The target is a DUF7426 family protein from Micrococcales.

Target sequence: MTSVDFSAWATPGVDLTLGGRAYTVAPPSVARGRQITALAVRAELAIGLVHGEMPTGLAEVIEEIATEPLGVVTLGSGVYEQMVADGLPALDIDRAAYYALHYWARGKAQADWLADLMWGERPEQAGEAAPKAPRRRRSRSGRSTASASQTKTGTTPTTGSPQA

Starting minibinder sequence: SDLFKKESVARFKKIYALYENGKAKEALEELDVLMDEVKKRADAGDPDAPDMFFAMAHYKYKWEKAQ

Modelled complex:
């Protein structure tokens, strides 16, 4: 009989640098993954593209997190609390929480795109000296628990939507 | 908040129709305006705005990649 070591294929965490500090966000547990999925479904319902009501099981999952900050759900309570204890601006913590939401719900490519679009400084606009350590001056306008959209070009949509 | 949500949904549906009718540049321009307004509302604490923004960002991503 043969066993397989899956350690090399386990979902990796996400390393975030913010405020000159490094944070390692673990992959969500099964329970947190369900909560993140429920948040994504709720968002689709909110813009009217999905007809019908929230599936019964997901409504209960949403209720489980009704009083939790988004960052607790998407970053994990340990990372979230450490960011707070480190004195990071609330808006920057919200940005990180929404980045993680996109990351876990939609994948790294979309999350990176979002971060670049909403918080990236264009090289031409930042002048010629825009090389740097991570996030030297990325304290842009914030959102409560929502992140702004950002594009990281290089992938195509899979939907059947019409084209330009 | 309810009015803002209803108006934003209606605007998004019109933007979606522009995209479906092949007017991707117009749709993306209008979506940028709407998303900025929704972002400002979320920053002001409107509890309905974050979900709308999250979903709209997903469509902006998909549409820009299709270009």
């Amino acid at each position: 009989m043969t066993s397989v070591d899956f350690s090399a294929w386990a979902t990796p965490g996400v390393d975030l640098t913010l405020g000159g500090r490094a944070y390692t966000v673990a992959p969500p547990s099964v329970a947190r993954g369900r909560q993140i999925t429920a948040l994504a479904v709720r968002a689709e319902l909110a813009i009217g593209l999905v007809h019908g009501e929230m599936p019964t099981g997901l409504a209960e999952v949403i209720e489980e997190i009704a009083t939790e900050p988004l960052g607790v759900v998407t970053l994990g309570s340990g990372v979230y609390e450490q960011m707070v204890a480190d004195g990071l601006p609330a808006l920057d913590i919200d940005r990180a929480a929404y980045y993680a939401l996109h990351y876990w719900a939609r994948g790294k490519a979309q999350a990176d795109w979002l971060a670049d679009l909403m918080w990236g400084e264009r090289p031409e606009q930042a002048g010629e000296a825009a090389p740097k350590a991570p996030r030297r001056r990325r304290s842009r306008s914030g959102r409560s628990t929502a992140s702004a959209s950002q594009t990281k070009t290089g992938t195509t949509p899979t939907t059947g939507s019409p084209q330009a | 908040s309810d009015l803002f949500k209803k108006e934003s949904v209606a605007r998004f549906k019109k933007i979606y129709a522009l995209y479906e009718n092949g007017k991707a540049k117009e749709a993306l321009e209008e979506l940028d305006v709407l998303m900025d307004e929704v972002k400002k509302r979320a920053d002001a604490g409107d509890p309905d705005a974050p979900d709308m923004f999250f979903a709209m960002a997903h469509y902006k991503y998909k549409w820009e990649k299709a270009q």

All structures and outcomes below are computed predictions, and none has been tested experimentally.

## Trial 1

The edits p.Asp51Tyr/p.Glu64Ala fall in binder helix 3, where Asp51 forms a salt bridge with target Arg42 and Glu64 grazes target Trp113. With them introduced, predicted affinity falls sharply.

Tyr51 rests against target Leu39 and Ala43, the binder shifts, and its Tyr59 loses a hydrogen bond to target Glu44. Losing the charge pair may contribute, although neither edit is tested alone.

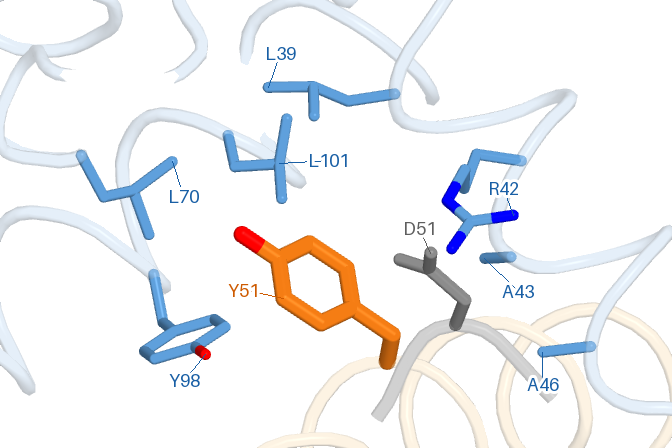
Close-up of p.Asp51Tyr (old side chain gray, new orange) with target Leu39, Arg42 and Ala43 (blue). Dashes in these pictures mark polar contacts in a single prediction; a bond that most other predictions lack is treated as absent in the text.

## Trial 2

The edits p.Phe53Leu/p.Tyr61Glu/p.Glu64Ile also alter helix 3. Phe53 contacts target Met118, Tyr61 lies against target Ala109, Gln110 and Trp113, and Glu64 brushes that tryptophan. The prediction flags a large affinity loss.

No reliable pose emerges. Removing two aromatic rings plausibly weakens packing along this target helix.

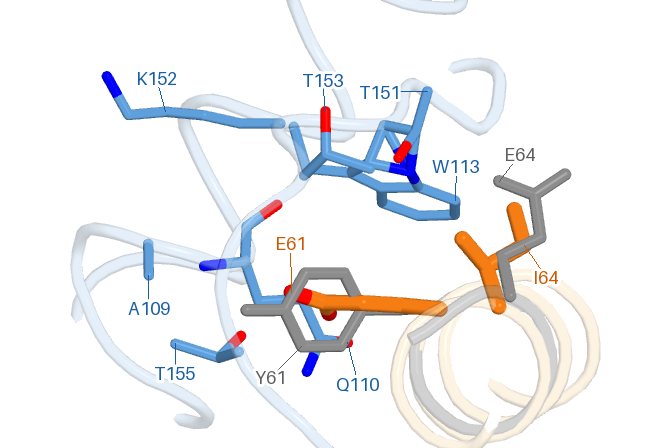
Superposed view of p.Tyr61Glu/p.Glu64Ile with target Ala109, Gln110 and Trp113.

## Trial 3

In p.Lys39Phe/p.Gln67Leu, the original Lys39 in helix 2 only skims target Met118, and terminal Gln67 has no stable contact. The predicted binding outlook is positive, and this variant becomes the working design.

The pose shifts and Phe39 settles against target Met118, while Leu67 still lacks a partner. A ring suits methionine's nonpolar side chain, making Phe39 the likelier, though unproven, contributor.

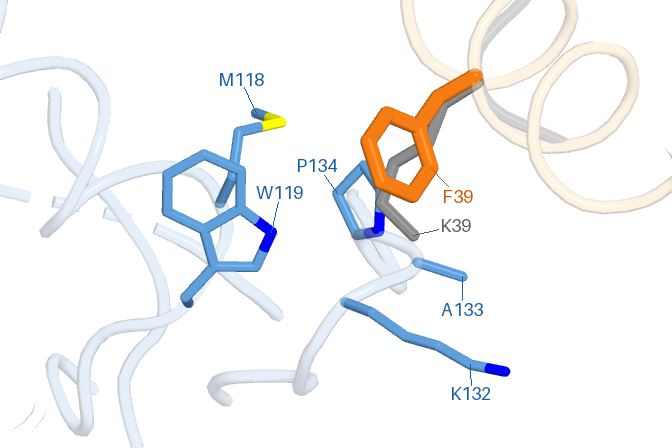
Superposed view of p.Lys39Phe with target Met118 and Trp119.

## Trial 4

The edits p.Lys5Ile/p.Lys65Ile replace a helix 1 lysine that grazes target Ala46 and a helix 3 lysine without lasting contact. Modelled association deteriorates, so the working design stays.

Neither isoleucine engages the target, although binder Asp43 gains a salt bridge to target Arg95 in the shifted pose. The contacts do not explain the loss.

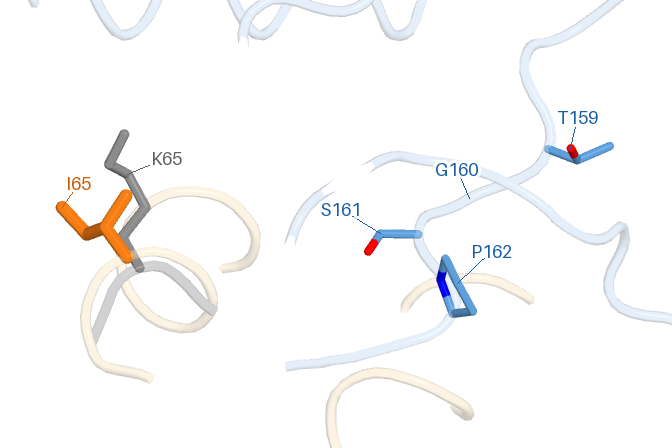
Close-up of p.Lys65Ile with target Thr159 through Pro162.

## Trial 5

Next come p.Phe39Gln/p.Phe54Asn/p.Ala55Gly. Phe39 contacts target Met118; in helix 3, Phe54 sits among target Ala40, Ala43, Tyr98, Leu101, His102 and Arg106, and Ala55 meets target Ala43 and Ile47. As a result of these edits, much predicted affinity is lost.

The binder moves, Gln39 disengages and Gly55 makes only glancing contact. Asn54 touches target Tyr98 and hydrogen-bonds to target His102, which probably cannot repay the lost nonpolar packing.

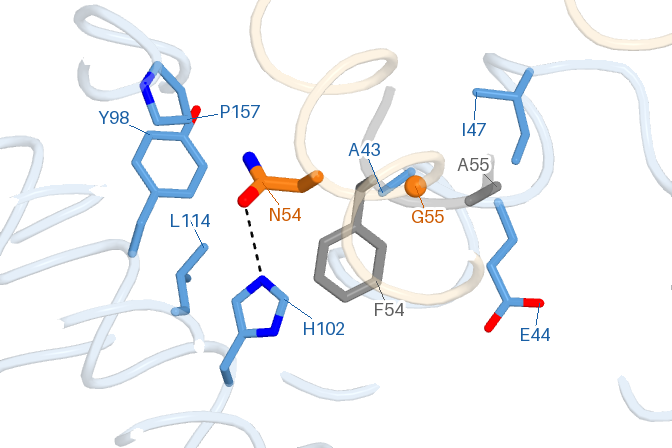
Close-up of p.Phe54Asn/p.Ala55Gly with target Ala43, Ile47, Tyr98 and His102.

## Trial 6

The edits p.Phe12Tyr/p.Phe39Lys/p.Leu67Gln reverse trial 3 and alter helix 1, where Phe12 contacts target Ile47 and Leu49. Phe39 lies on target Met118, and Leu67 is unengaged. The variant is predicted to be a much worse binder.

Tyr12 keeps its partners in a shifted pose. Lys39 reaches target Met118 but also approaches target Arg95, suggesting charge repulsion; the added hydroxyl's role is unresolved.

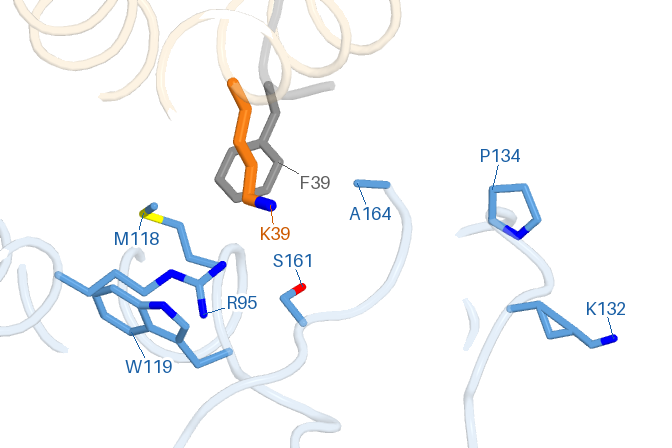
Close-up of p.Phe39Lys with target Arg95 and Met118.

## Trial 7

The edits p.Tyr16Ile/p.Tyr59Asn/p.Lys60Tyr span helices 1 and 3. Both original tyrosines contact target Leu49, and Tyr59 also meets target Ile47 and hydrogen-bonds to target Glu44. Lys60 lies along target Trp113 and Leu117, near target Arg140. With these edits introduced, computed affinity falls.

In the altered pose, Ile16 retains target Leu49, Asn59 scarcely reaches it, and Tyr60 retains only target Trp113. Asparagine is probably too short and polar to replace the ring at position 59.

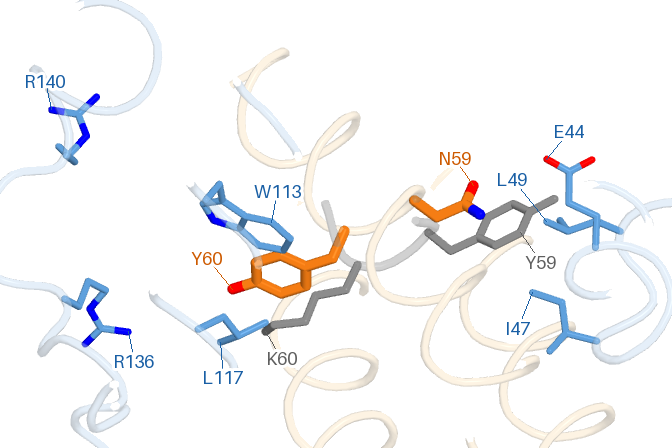
Close-up of p.Tyr59Asn/p.Lys60Tyr with target Glu44, Ile47, Leu49 and Trp113.

## Trial 8

In p.Ala57Lys/p.Lys60Arg, both original helix 3 residues contact target Trp113, with Lys60 also near target Leu117 and Arg140. The prediction flags a steep affinity loss.

The complex has no dependable pose. A long, charged side chain may not fit where alanine sits against tryptophan, though the arginine could also contribute.

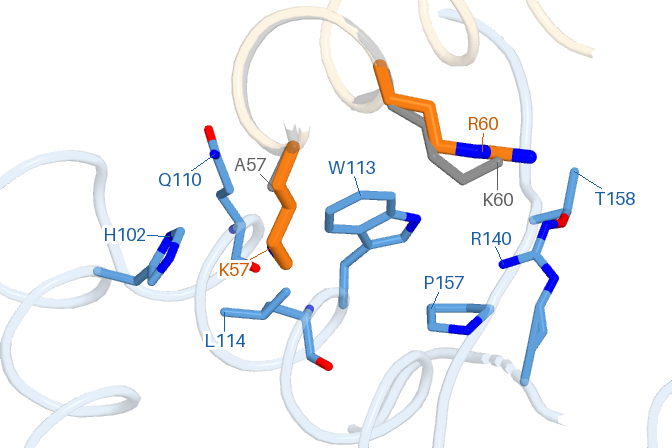
Superposed view of p.Ala57Lys/p.Lys60Arg with target Trp113, Leu114 and Arg140.

## Trial 9

The single edit p.Phe54Leu replaces the helix 3 ring lodged among target Ala40, Ala43, Tyr98, Leu101, His102 and Arg106. The computed binding outlook is favorable, and Leu54 joins the working design.

Leu54 contacts target Tyr98, Leu101 and His102, with a backbone hydrogen bond to the histidine. As the binder resettles, its Phe39 reaches target Arg95, and its Asp43 meets target Leu91 and forms a salt bridge with that arginine. A smaller but still hydrophobic residue apparently lets helix 2 seat better.

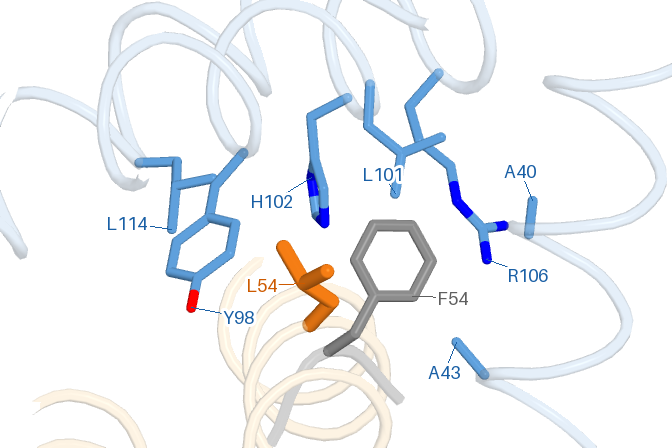
Close-up of p.Phe54Leu with target Tyr98, Leu101 and His102.

## Trial 10

The edits p.Asp51Asn/p.His58Trp replace two polar helix 3 residues: Asp51 pairs with target Arg42, and His58 hydrogen-bonds to target Arg106 and Gln110. Predicted association deteriorates markedly.

Asn51 keeps only its contact with target Ala43, and Trp58 touches the histidine's former partners without hydrogen bonding. Either polar loss could be responsible.

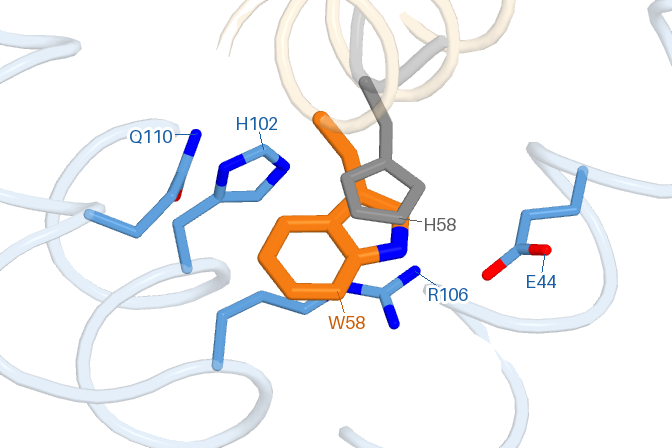
Close-up of p.His58Trp with target Arg106 and Gln110.

## Trial 11

The edits p.Pro50Ala/p.Ala55Gly/p.His58Asn shrink three helix 3 residues. Pro50 contacts target Tyr98, Ala55 meets target Ala43 and Ile47, and His58 bonds to target Arg106 and Gln110. As a result, predicted affinity is gained, and all three edits are carried forward.

Ala50 keeps target Tyr98, Gly55 makes faint contact, and Asn58 hydrogen-bonds to target Glu44 and Gln110. Binder Tyr59 gives up its bond to that glutamate, and binder Met52 leaves target Ile47. The compact amide may suit this polar site, but no edit is isolated, and Gly55 also appears in the unfavorable trial 5.

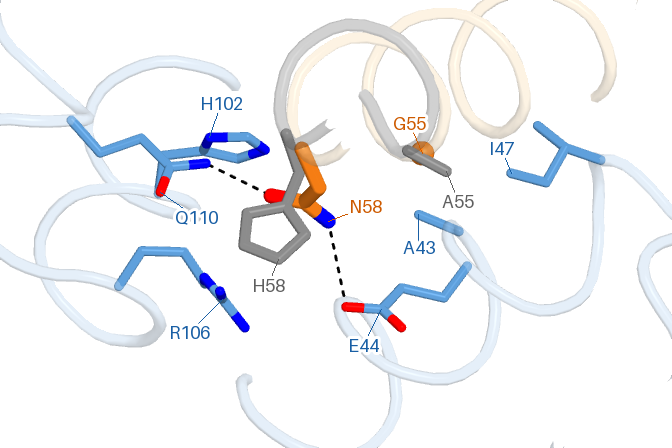
Close-up of p.Ala55Gly/p.His58Asn with target Ala43, Glu44, Ile47 and Gln110.

## Trial 12

In p.Phe12Lys/p.Phe39Met/p.Gly55Lys, the original Phe12 contacts target Ile47 and Leu49, Phe39 contacts target Arg95 and Met118, and Gly55 skims target Ala43, Glu44 and Ile47. The variant is predicted to bind far less well.

No trustworthy pose is found. Lysines beside target Ile47 plausibly bring charge and crowding to a nonpolar patch.

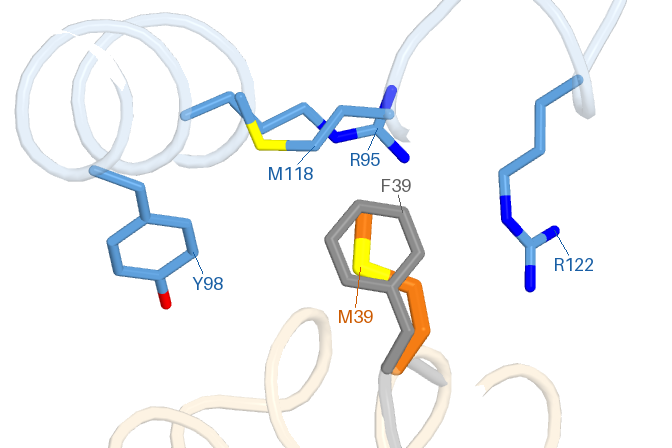
Superposed view of p.Phe39Met with target Arg95 and Met118.

## Trial 13

The edit p.Lys13Phe replaces a helix 1 lysine resting on Gly48 in a target loop. With it introduced, predicted affinity drops steeply.

Phe13 touches target Gly48 and Leu49, and binder Met52 regains target Ile47. These added contacts leave the decline unexplained.

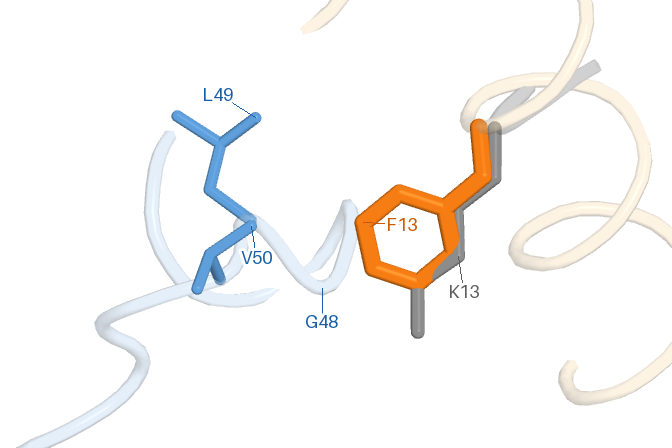
Close-up of p.Lys13Phe with target Gly48, Leu49 and Val50.

## Trial 14

The edit p.Lys5Arg alters the helix 1 residue that grazes target Ala46. The prediction indicates little change in affinity, and Lys5 stays.

Arg5 has no stable target contact, so preserving the charge at this peripheral site probably changes little.

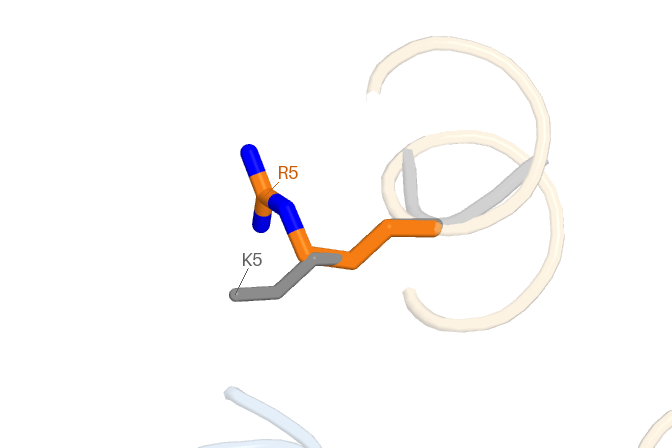
Superposed view of p.Lys5Arg, with no target residue close enough to draw.

## Trial 15

In p.Glu7Lys/p.Lys40Pro/p.Leu54Asn, the original Glu7 (helix 1) and Lys40 (helix 2) lack steady target contacts, while Leu54 meets target Tyr98 and His102. The predicted binding outlook is strongly negative.

Asn54 keeps both partners, but binder Phe39, Asp43 and Phe53 lose packing against target Arg95, Leu91 and Leu114, respectively. Proline may distort helix 2, and asparagine offers less nonpolar surface than leucine.

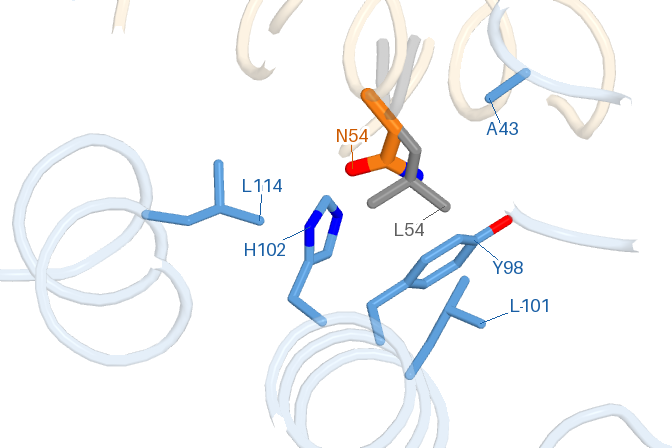
Close-up of p.Leu54Asn with target Tyr98, Leu101 and His102.

## Trial 16

The edits p.Met35Val/p.Lys40Glu/p.Tyr61Gln span helices 2 and 3. Met35 brushes target Leu117, Lys40 is unengaged, and Tyr61 lies against target Gln110 and Trp113. Modelled association deteriorates substantially.

Val35 and Glu40 make no lasting contact, and Gln61 loses target Trp113. Hydrogen bonds from binder Leu54 to target His102 and binder Asn58 to target Gln110 also disappear. Losing the aromatic ring is a plausible cause, though not isolated.

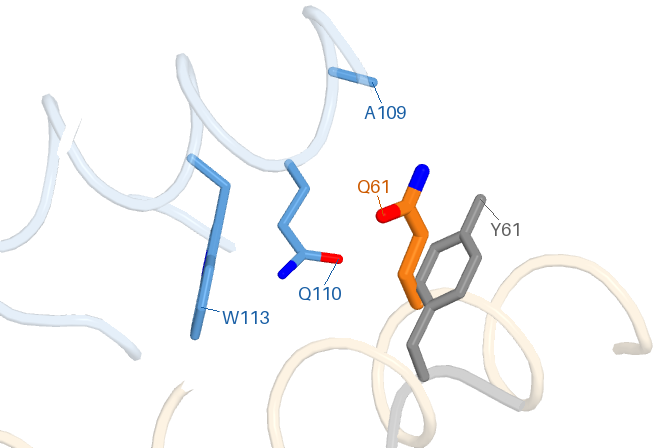
Close-up of p.Tyr61Gln with target Ala109, Gln110 and Trp113.

## Final design

The best design comes from trial 11 and carries p.Lys39Phe/p.Pro50Ala/p.Phe54Leu/p.Ala55Gly/p.His58Asn/p.Gln67Leu. It is predicted to bind far better than the starting design, with a confidently modelled interface.

Final sequence: SDLFKKESVARFKKIYALYENGKAKEALEELDVLMDEVFKRADAGDPDAADMFLGMANYKYKWEKAL

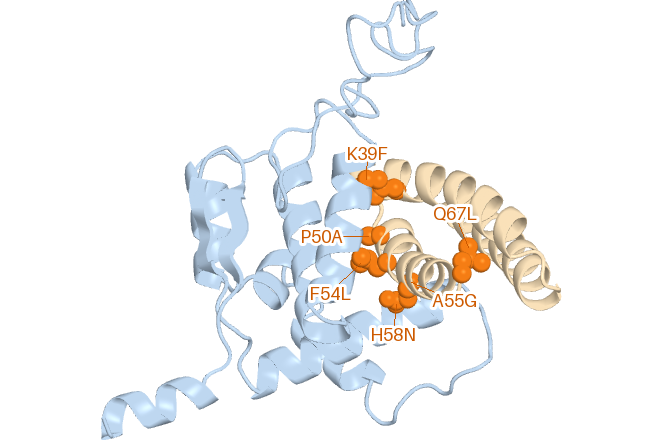
The final complex, with the target pale blue, the binder pale orange and side chains differing from the start as orange spheres.

The predictions favor a binder whose helix 3 carries most of the interface, supported by helices 1 and 2. The clearest single preference is binder Leu54, hydrophobic but smaller than phenylalanine, against target Tyr98 and His102.

Other preferences rest on combined edits and modelled contacts. Aromatic binder residues cover nonpolar surfaces: Phe12, Tyr16 and Tyr59 at the target's Ile47–Leu49 patch, Phe39 and Phe53 at target Met118, and Tyr61 at target Trp113. Binder Asp43 and Asp51 pair with target Arg95 and Arg42, respectively, while binder Asn58 bonds to target Glu44 and Gln110. Binder positions 55 and 57 appear best kept small.

The predictions disfavor phenylalanine at binder position 13. Less certainly, they argue against polar replacements for Leu54 or the interface rings, neutralizing Asp51, positive charge near target Arg95, and proline within helix 2.